Fitting a nanobody to a DUF4911 domain

How does a binder cover oily side chains when charged ones lie right beside them? That was the problem on this DUF4911 domain-containing protein from a Thermoproteota archaeon, whose strands and adjoining loops mixed leucines and isoleucines with glutamates and arginines. Nonpolar groups gain from leaving water, whereas charges pay for it unless they find a partner.

The target sequence was: MSKRSSFVFPWMREKLYREIRDLGLYVRMHGYEYLIADDRRIVALLFLEPWIDKAELRVLVPEGELVEKVLSKIRLLDQHLNVEVIYLPPIEAT

The starting nanobody was: QVQLQESGGGLVQAGGSLRLSCAASGSISSRDLMGWYRQAPGKQREFVAISLGAFTYPAGSVKGRFTISRDNAKNTVYLQMNSLEPEDTAVYYCNVNERRDSYWGQGTQVTVSA

This is the structural model for those sequences.
């Protein structure tokens, strides 16, 4: 019943890491999880659930075009992945 | 749905250590954003440290002194506070962001004496 995302494969997850990094962002990858940051702030977290064809993009810095750019990279590698965008309260530096 | 209970606050001498705990009464996911914030009198609430899935990030002002960790089996997040300074005096709040819902504890007072 559930179909599986291309991101069940490690090489596809690595390719996604590179695609997001090529947007000029700092990215850390651990398994199915990506931390996405710019020079000063954590911008978003991506959680892949490829076995059920889902992902969550949890956004901490909503301004600009970054969310759309990241979604475009995800869809480049898996056009049909069901990505839920969840906006979180911002984390402000002290 | 989720209730948070902080503990471990108190009065401590400068240079000392405290460990804060935050127990969740409901089920929390390893991917939920969990963290510690603090508010000193007359100041706005500020970020202290967060745990984000497999990642942790202390605020710059506490980096190297404070460490956040979590025990998902116990639904508990911790804040180990070392080398405490009087400027760390505040009410410390536990926070969990679950998808679209944000939960806060009632806070625990930390007072650092010179």
């Amino acid at each position: 019943m559930s179909k599986r995302s291309s991101f069940v494969f490690p090489w596809m997850r690595e390719k996604l890491y590179r695609e997001i990094r090529d947007l000029g962002l700092y990215v850390r990858m651990h398994g199915y999880e990506y931390l996405i940051a710019d020079d000063r702030r954590i911008v978003a977290l991506l959680f892949l659930e490829p076995w059920i064809d889902k992902a969550e993009l949890r956004v901490l810095v909503p301004e600009g075009e970054l969310v759309e750019k990241v979604l475009s990279k995800i869809r480049l590698l898996d056009q049909h992945l069901n990505v839920e965008v969840i906006y979180l309260p911002p984390i402000e530096a002290t | 749905q989720v209730q948070l209970q902080e503990s471990g606050g108190g009065l401590v001498q400068a240079g000392g250590s405290l460990r804060l705990s935050c127990a969740a009464s409901g089920s929390i996911s390893s991917r939920d954003l969990m963290g510690w914030y603090r508010q000193a009198p007359g100041k706005q609430r500020e970020f202290v440290a967060i745990s984000l899935g497999a990642f942790t990030y202390p605020a710059g002002s506490v980096k190297g002194r404070f460490t956040i960790s979590r025990d998902n089996a116990k639904n508990t997040v911790y804040l180990q506070m070392n080398s405490l300074e009087p400027e760390d005096t505040a009410v410390y709040y536990c926070n969990v962001n679950e998808r679209r819902d944000s939960y806060w504890g009632q806070g625990t007072q930390v007072t650092v004496s010179a």

Every structure and every verdict on binding here came from prediction, and none was checked by experiment. Residues are numbered sequentially along each chain, without an antibody numbering scheme.

At the outset, the binder's CDR1 loop paired Arg31 with the target's Glu49 and Glu56, and Asp32 with its Arg58. CDR2 laid Phe55 across the strands, and CDR3 reached toward the target's Ile86 and Pro89. Each candidate was made from the best design so far, the parent, and compared with it.

The first candidate combined Leu33Met in CDR1 with Asn97Asp in CDR3, and predicted binding was weaker. Leu33 had rested on the target's Leu88, and Asn97 on its Pro89. The model could not place the mutant with confidence, so the flexible methionine and the new charge could not be judged separately.

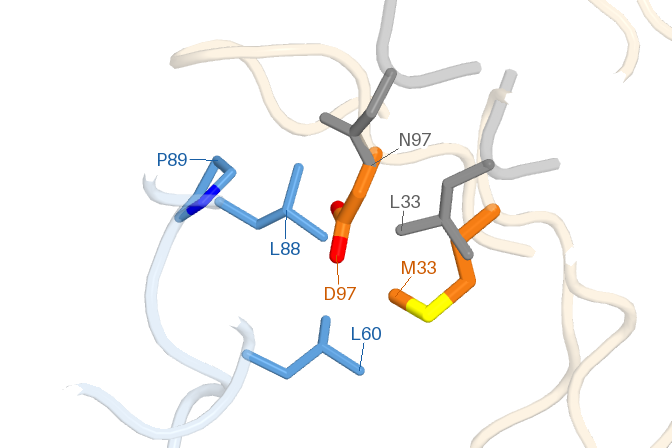
Leu33Met and Asn97Asp near the target's Leu60, Leu88 and Pro89, with old side chains gray, new ones orange and target residues blue. The close-ups each come from a single predicted structure, whose polar contacts are dashed; some don't hold up in repeat predictions, and the text doesn't count them.

With Arg99Ile in CDR3, computed binding went up. The arginine had formed salt bridges with the target's Glu56 and Glu84 while leaning on Ile86, and isoleucine kept only the nonpolar contact. Exposed salt bridges often earn little, since water competes for both partners, and a compact hydrocarbon probably suited this spot better. This became the parent.

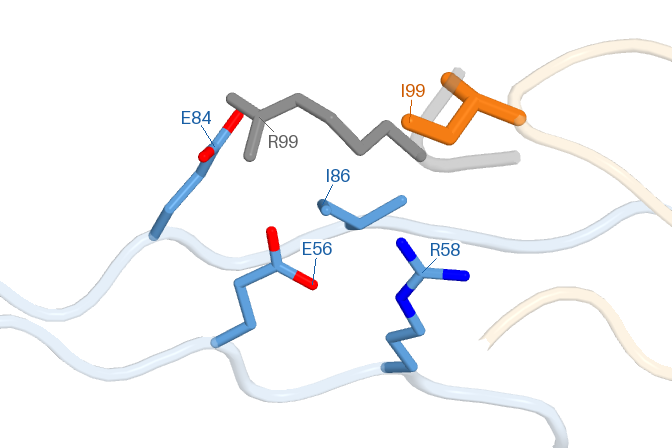
Arg99Ile beside the target's Glu56, Arg58, Glu84 and Ile86.

Leu52Pro in CDR2 also came out ahead in the prediction. Both side chains touched the target's Leu45, and the gains lay elsewhere: the binder's Tyr37 reached Ala93, its Ile50 met Ile42, and its Asn97 hydrogen-bonded to the backbone of Pro89. Although the binder's Arg31 lost some packing against Glu56, the smaller residue may have let the whole nanobody settle better. The proline was carried forward.

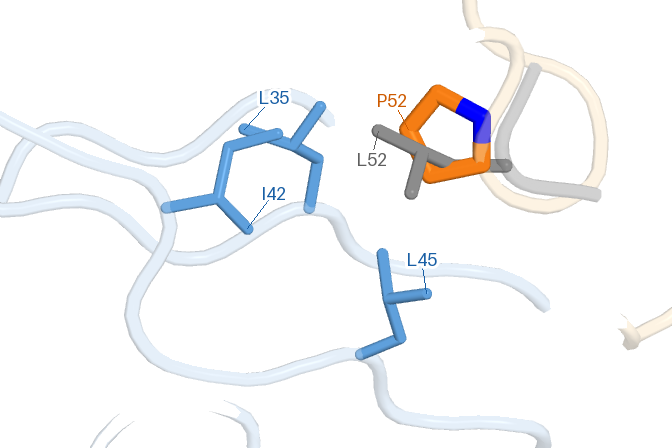
Leu52Pro among the target's Leu35, Ile42 and Leu45.

Ile99Leu made the design less likely to bind, by the model. Isoleucine in this parent touched the target's Arg58 as well as Ile86, but leucine reached only Ile86. The binder's Asn97 lost its hydrogen bond and its contact with Ile91, and its Tyr37 left Ala93. Since the two side chains are isomers, the position of the branch apparently mattered.

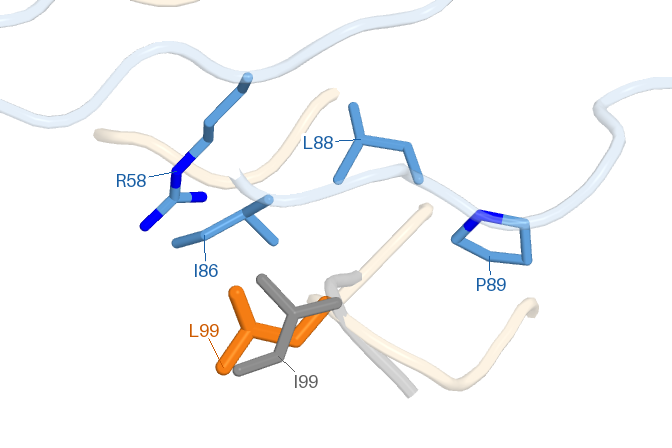
Ile99Leu near the target's Arg58, Ile86, Leu88 and Pro89.

For Leu33Arg with Asn97Asp, predicted binding was much weaker. Leu33 had by now settled on the target's Leu45 and Leu60, and arginine abandoned both for Ile91. Aspartate held no lasting contact where asparagine had bonded to the Pro89 backbone. Both mutations put charge against nonpolar surface, and either could have been costly.

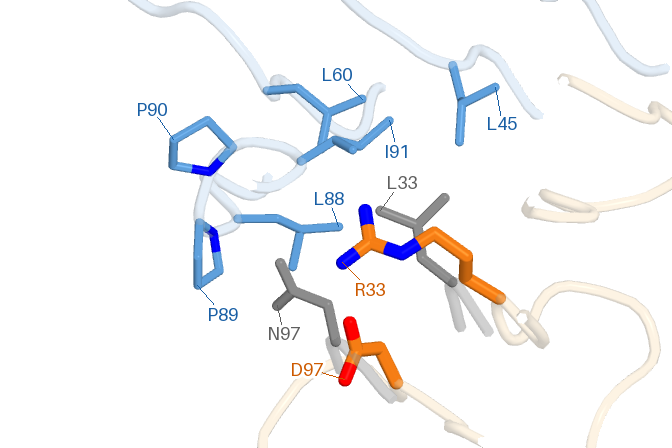
Leu33Arg and Asn97Asp with the target's Leu45, Leu60 and Leu88 through Ile91.

Pairing Asn97Asp with Ile99Leu sent computed binding sharply down. No reliable bound arrangement remained to replace the parent's contacts with the target's Arg58, Ile86, Pro89 and Ile91. Ile99Leu alone had done less harm, which implicated the aspartate. An asparagine amide can donate a hydrogen bond to a backbone carbonyl, and a carboxylate cannot.

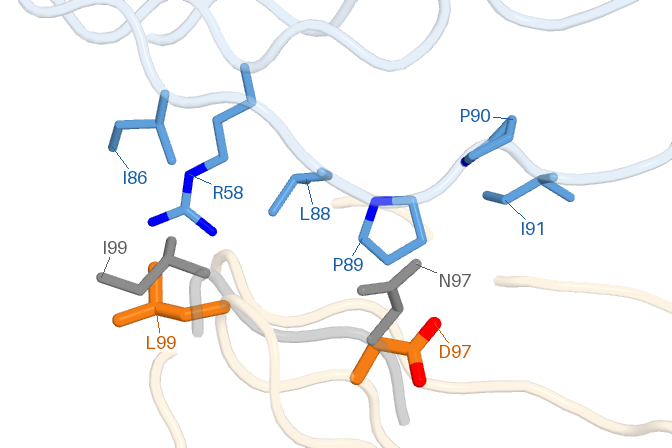
Asn97Asp and Ile99Leu near the target's Arg58, Ile86, Pro89 and Ile91.

The CDR1 mutation Asp32Asn fell far behind in the prediction. Its salt bridge to the target's Arg58 became a neutral hydrogen bond, and the binder's Arg31 stopped packing against that same arginine. With the shape nearly unchanged, the charge seemed to be what counted, perhaps because it helped two arginines lie close together.

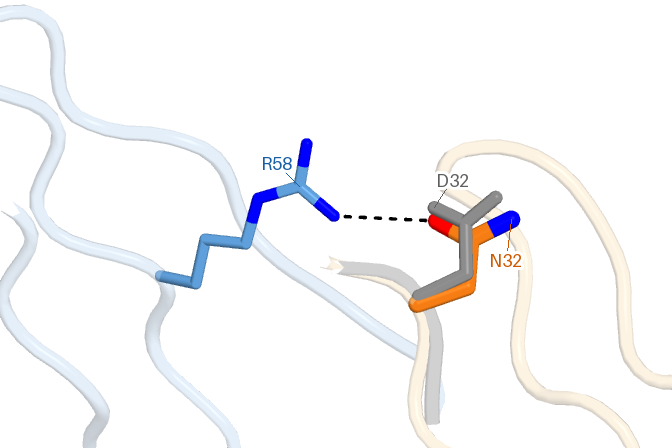
Asp32Asn facing the target's Arg58.

Asn95Asp, at the base of CDR3, left the nanobody much less likely to bind, by the model. Asn95 had only grazed the target's Ile91, yet the mutant had no dependable docking position. So slight a contact did not explain the loss, though an unpaired charge near Ile91 may have been expensive.

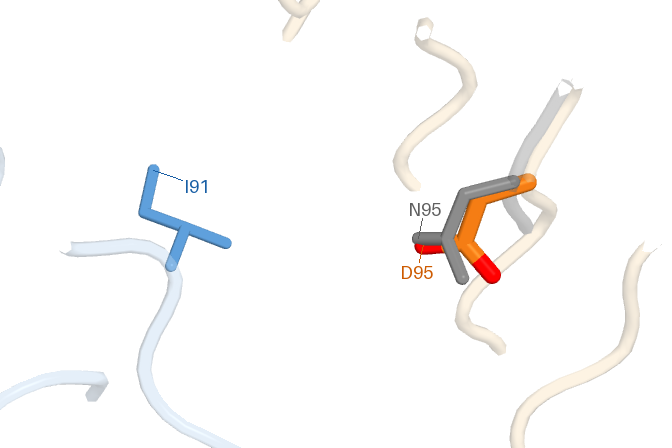
Asn95Asp next to the target's Ile91.

Predicted binding was also far weaker with Ile99Gln. Glutamine still touched the target's Ile86 but gave up Arg58. The binder's Leu33 shifted from Leu60 to Ile91, and its Tyr37 lost Ile91 and Ala93. Isoleucine had now outdone arginine, leucine and glutamine, suggesting a preference for a nonpolar side chain branched close to the backbone.

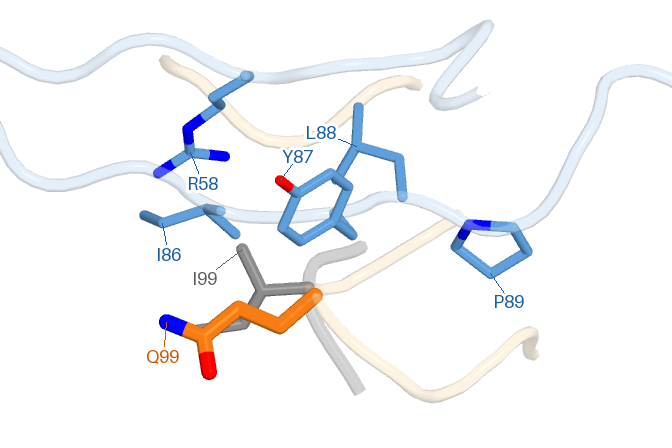
Ile99Gln with the target's Arg58 and Ile86 through Pro89.

When Arg31Lys in CDR1 was joined by Asp101Asn in CDR3, computed binding went down. Lysine preserved the salt bridges to the target's Glu49 and Glu56, but its charge sat close to the positive Arg58. Position 101 merely brushed the target's Pro89 in either form. Repulsion was one possible cause, as were contacts lost at the target's Ile91 and Ala93, and neither mutation was tested alone.

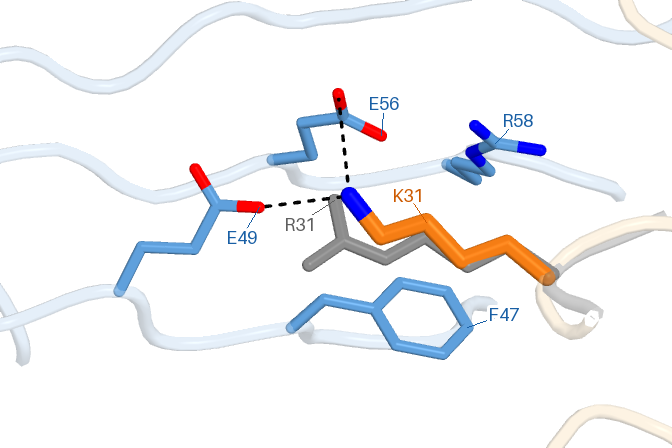
Arg31Lys among the target's Phe47, Glu49, Glu56 and Arg58.

Arg31Tyr with Leu33Phe came out far behind in the prediction, and the model found no convincing complex. Tyrosine could not supply the charge that Arg31 had offered the target's Glu49 and Glu56, while phenylalanine brought a broad ring to where Leu33 had fitted against Leu45 and Leu60. Lost charge, added bulk or both could have been responsible.

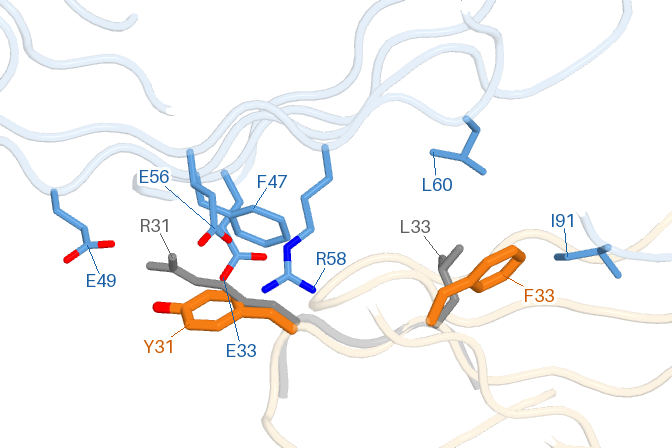
Arg31Tyr and Leu33Phe, overlaid on the parent's pose, near the target's Phe47, Glu49, Glu56, Arg58 and Leu60.

Two CDR2 mutations, Pro52Leu and Gly53Ser, together made predicted binding much weaker. The restored leucine touched the target's Phe47 as well as Leu45. Serine hydrogen-bonded to the target's Glu33, which glycine had scarcely reached, but the backbone bond from the binder's Ala54 to Glu33 disappeared. The new contacts may have come at the price of a distorted loop.

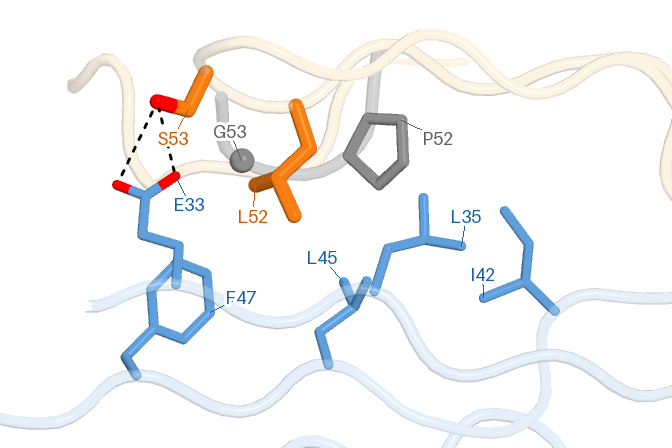
Pro52Leu and Gly53Ser beside the target's Glu33, Leu35, Leu45 and Phe47.

The candidate carrying Phe55Ile in CDR2 and Ser102Asp in CDR3 was less likely to bind, by the model. Phe55 had covered the target's Arg28, Met29, His30, Glu33, Tyr34 and Leu35, and isoleucine let go of Met29 and His30. Aspartate improved on serine's faint contacts, touching the target's Ile91 and bonding to the Glu92 backbone, though it also brought negative charge near a glutamate. Which mutation cost more remained unclear.

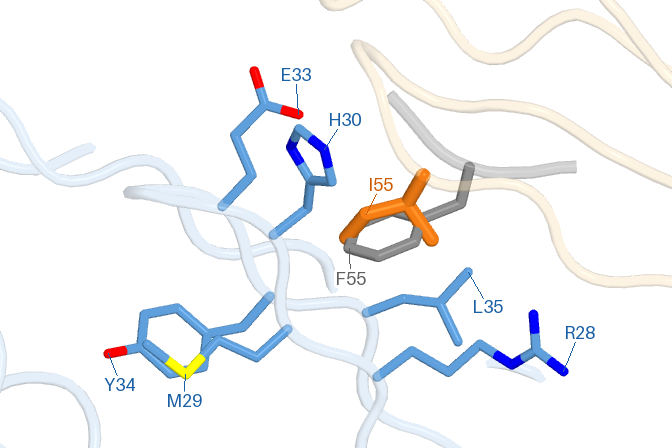
Phe55Ile over the target's Arg28 through His30 and Glu33 through Leu35.

Computed binding dropped with Ala54Val in CDR2 and Glu98Pro in CDR3. Valine kept alanine's contact with the target's His30 and its backbone bond to Glu33, adding some packing on Glu33. Proline lost the glutamate's light touch on the target's Leu88 and Pro89, and the binder's Tyr37 came away from Ile91 and Ala93. Either extra bulk or a constrained backbone might have shifted the fit.

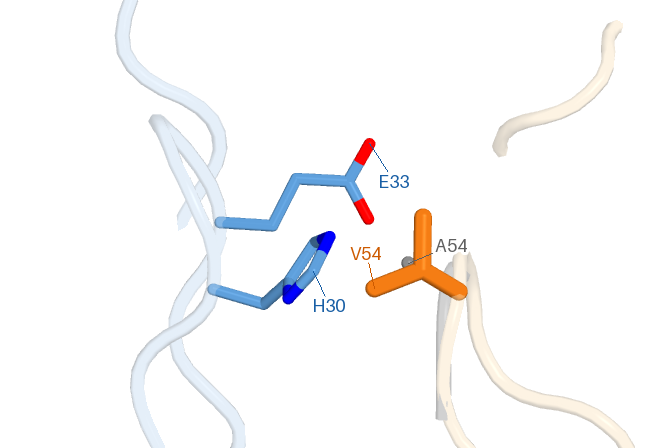
Ala54Val against the target's His30 and Glu33.

Pro52Val with Ser102Asn came out far ahead in the prediction. Valine lay on the target's Leu45 as proline had, and asparagine only skimmed Pro89, Pro90 and Ile91. The binder's Arg31 even drew close to the like-charged Arg58. These contacts did not account for so large a gain, and neither mutation could take sole credit. Both entered the parent.

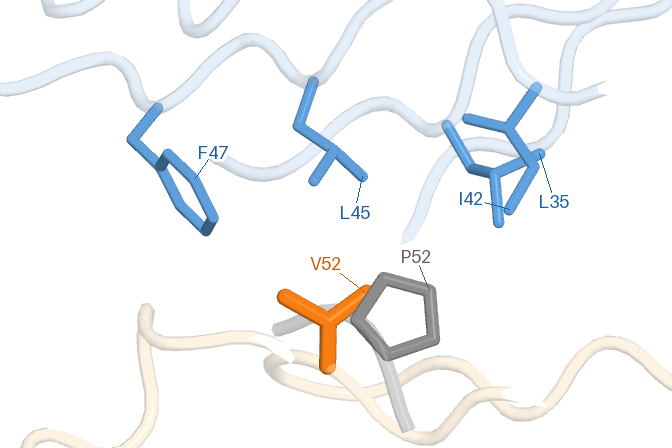
Pro52Val among the target's Leu35, Ile42, Leu45 and Phe47.

With Asn97Leu and Glu98Thr in CDR3, predicted binding was stronger. Leucine gave up asparagine's hydrogen bond to the target's Pro89 backbone but nestled against Leu88, Pro89 and Ile91. The binder's Ile99 also gained Leu88, while its Leu33 lost Leu60. Threonine, like the glutamate before it, hardly met the target. Better nonpolar coverage was a plausible explanation, although removing a charge may have contributed, and both mutations were kept.

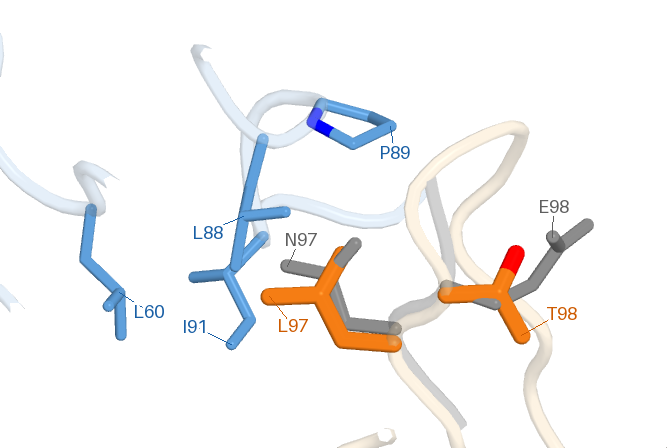
Asn97Leu and Glu98Thr near the target's Leu60, Leu88, Pro89 and Ile91.

Phe55Arg drove computed binding steeply down. Of the broad patch under the ring, arginine touched only the target's His30. The binder's Ala54 lost His30, and its Thr56 lost a backbone hydrogen bond to Arg28. A long, positive side chain near the target's Arg28 probably unsettled the surrounding loop.

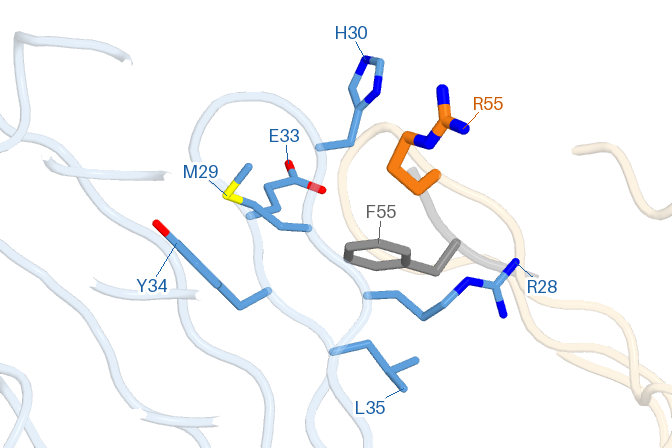
Phe55Arg with the target's Arg28 through His30 and Glu33 through Leu35.

Arg31Pro in CDR1 with Gly53Leu in CDR2 was far less likely to bind, by the model, which could not settle on a complex. Proline removed the charge that paired with the target's Glu49 and Glu56, and may have disturbed the backbone bond to Arg58. Leucine added bulk where glycine had just approached the target's Glu33. Their separate costs were unknown.

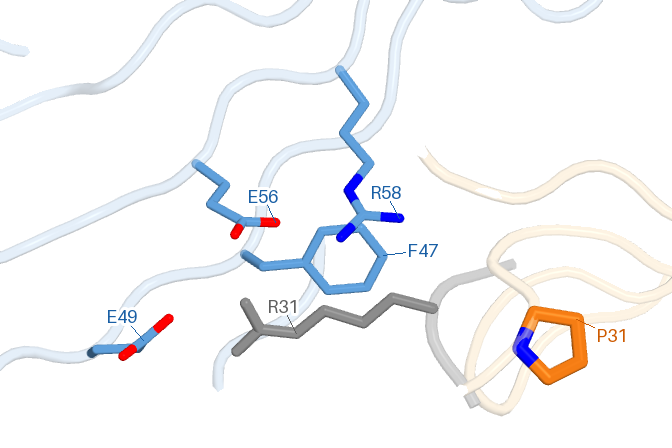
Arg31Pro, superimposed on the parent's pose, near the target's Phe47, Glu49, Glu56 and Arg58.

Phe55Ser with Asn102Ser left predicted binding about the same. Ser55 retained only the target's Leu35 from the ring's footprint. Ser102 hydrogen-bonded to the backbone of the target's Ile91, where Asn102 in this parent had used Pro90, and the binder's Trp104 gained a bond to Ile91 while its Ile50 met Ile42. These gains may have offset the missing ring, or the ring mattered less than its footprint suggested. The parent was retained.

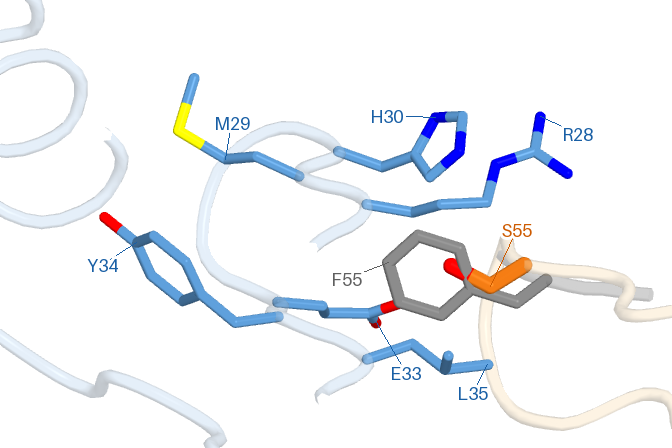
Phe55Ser over the target's Arg28 through His30 and Glu33 through Leu35.

The best design overall therefore differed from the start by Leu52Val, Asn97Leu, Glu98Thr, Arg99Ile and Ser102Asn. Its predicted binding was much stronger than the starting nanobody's, and its interface was modelled with confidence.

Its sequence was: QVQLQESGGGLVQAGGSLRLSCAASGSISSRDLMGWYRQAPGKQREFVAISVGAFTYPAGSVKGRFTISRDNAKNTVYLQMNSLEPEDTAVYYCNVLTIRDNYWGQGTQVTVSA

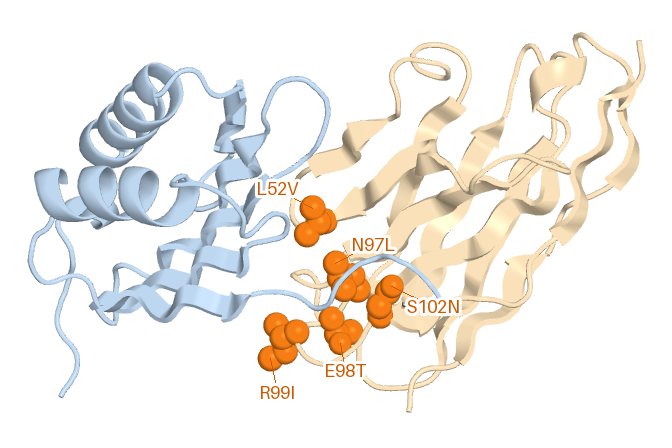
The whole final complex, with the target pale blue, the binder pale orange and side chains that differ from the start as orange spheres.

What, then, did this target want? In the charged region, the predictions favored binder Arg31 against Glu49 and Glu56, and a negative Asp32 against Arg58. Along the target's Ile86, Leu88, Pro89 and Ile91, they favored nonpolar cover from Ile99 and Leu97, with the framework's Tyr37 and Trp104 on Ile91 and a small, neutral hydrogen-bonding residue at 102. The target's Leu45 was best met by Leu33 and a compact residue at 52, valine or proline. The best design kept Gly53 and Ala54 small, preserving the backbone bond to the target's Glu33, and laid Phe55 across the strands, although serine was tolerated there alongside Asn102Ser.

The predictions disfavored aspartate at binder positions 95 and 97, arginine at 55, a neutralized position 32, and leucine or long polar side chains at 99. Replacing Arg31, Leu33 or Gly53 also fared poorly, though only ever in combination. On the whole, the model favored charge where it had a close partner, and well-fitted hydrocarbon along the target's nonpolar stretch.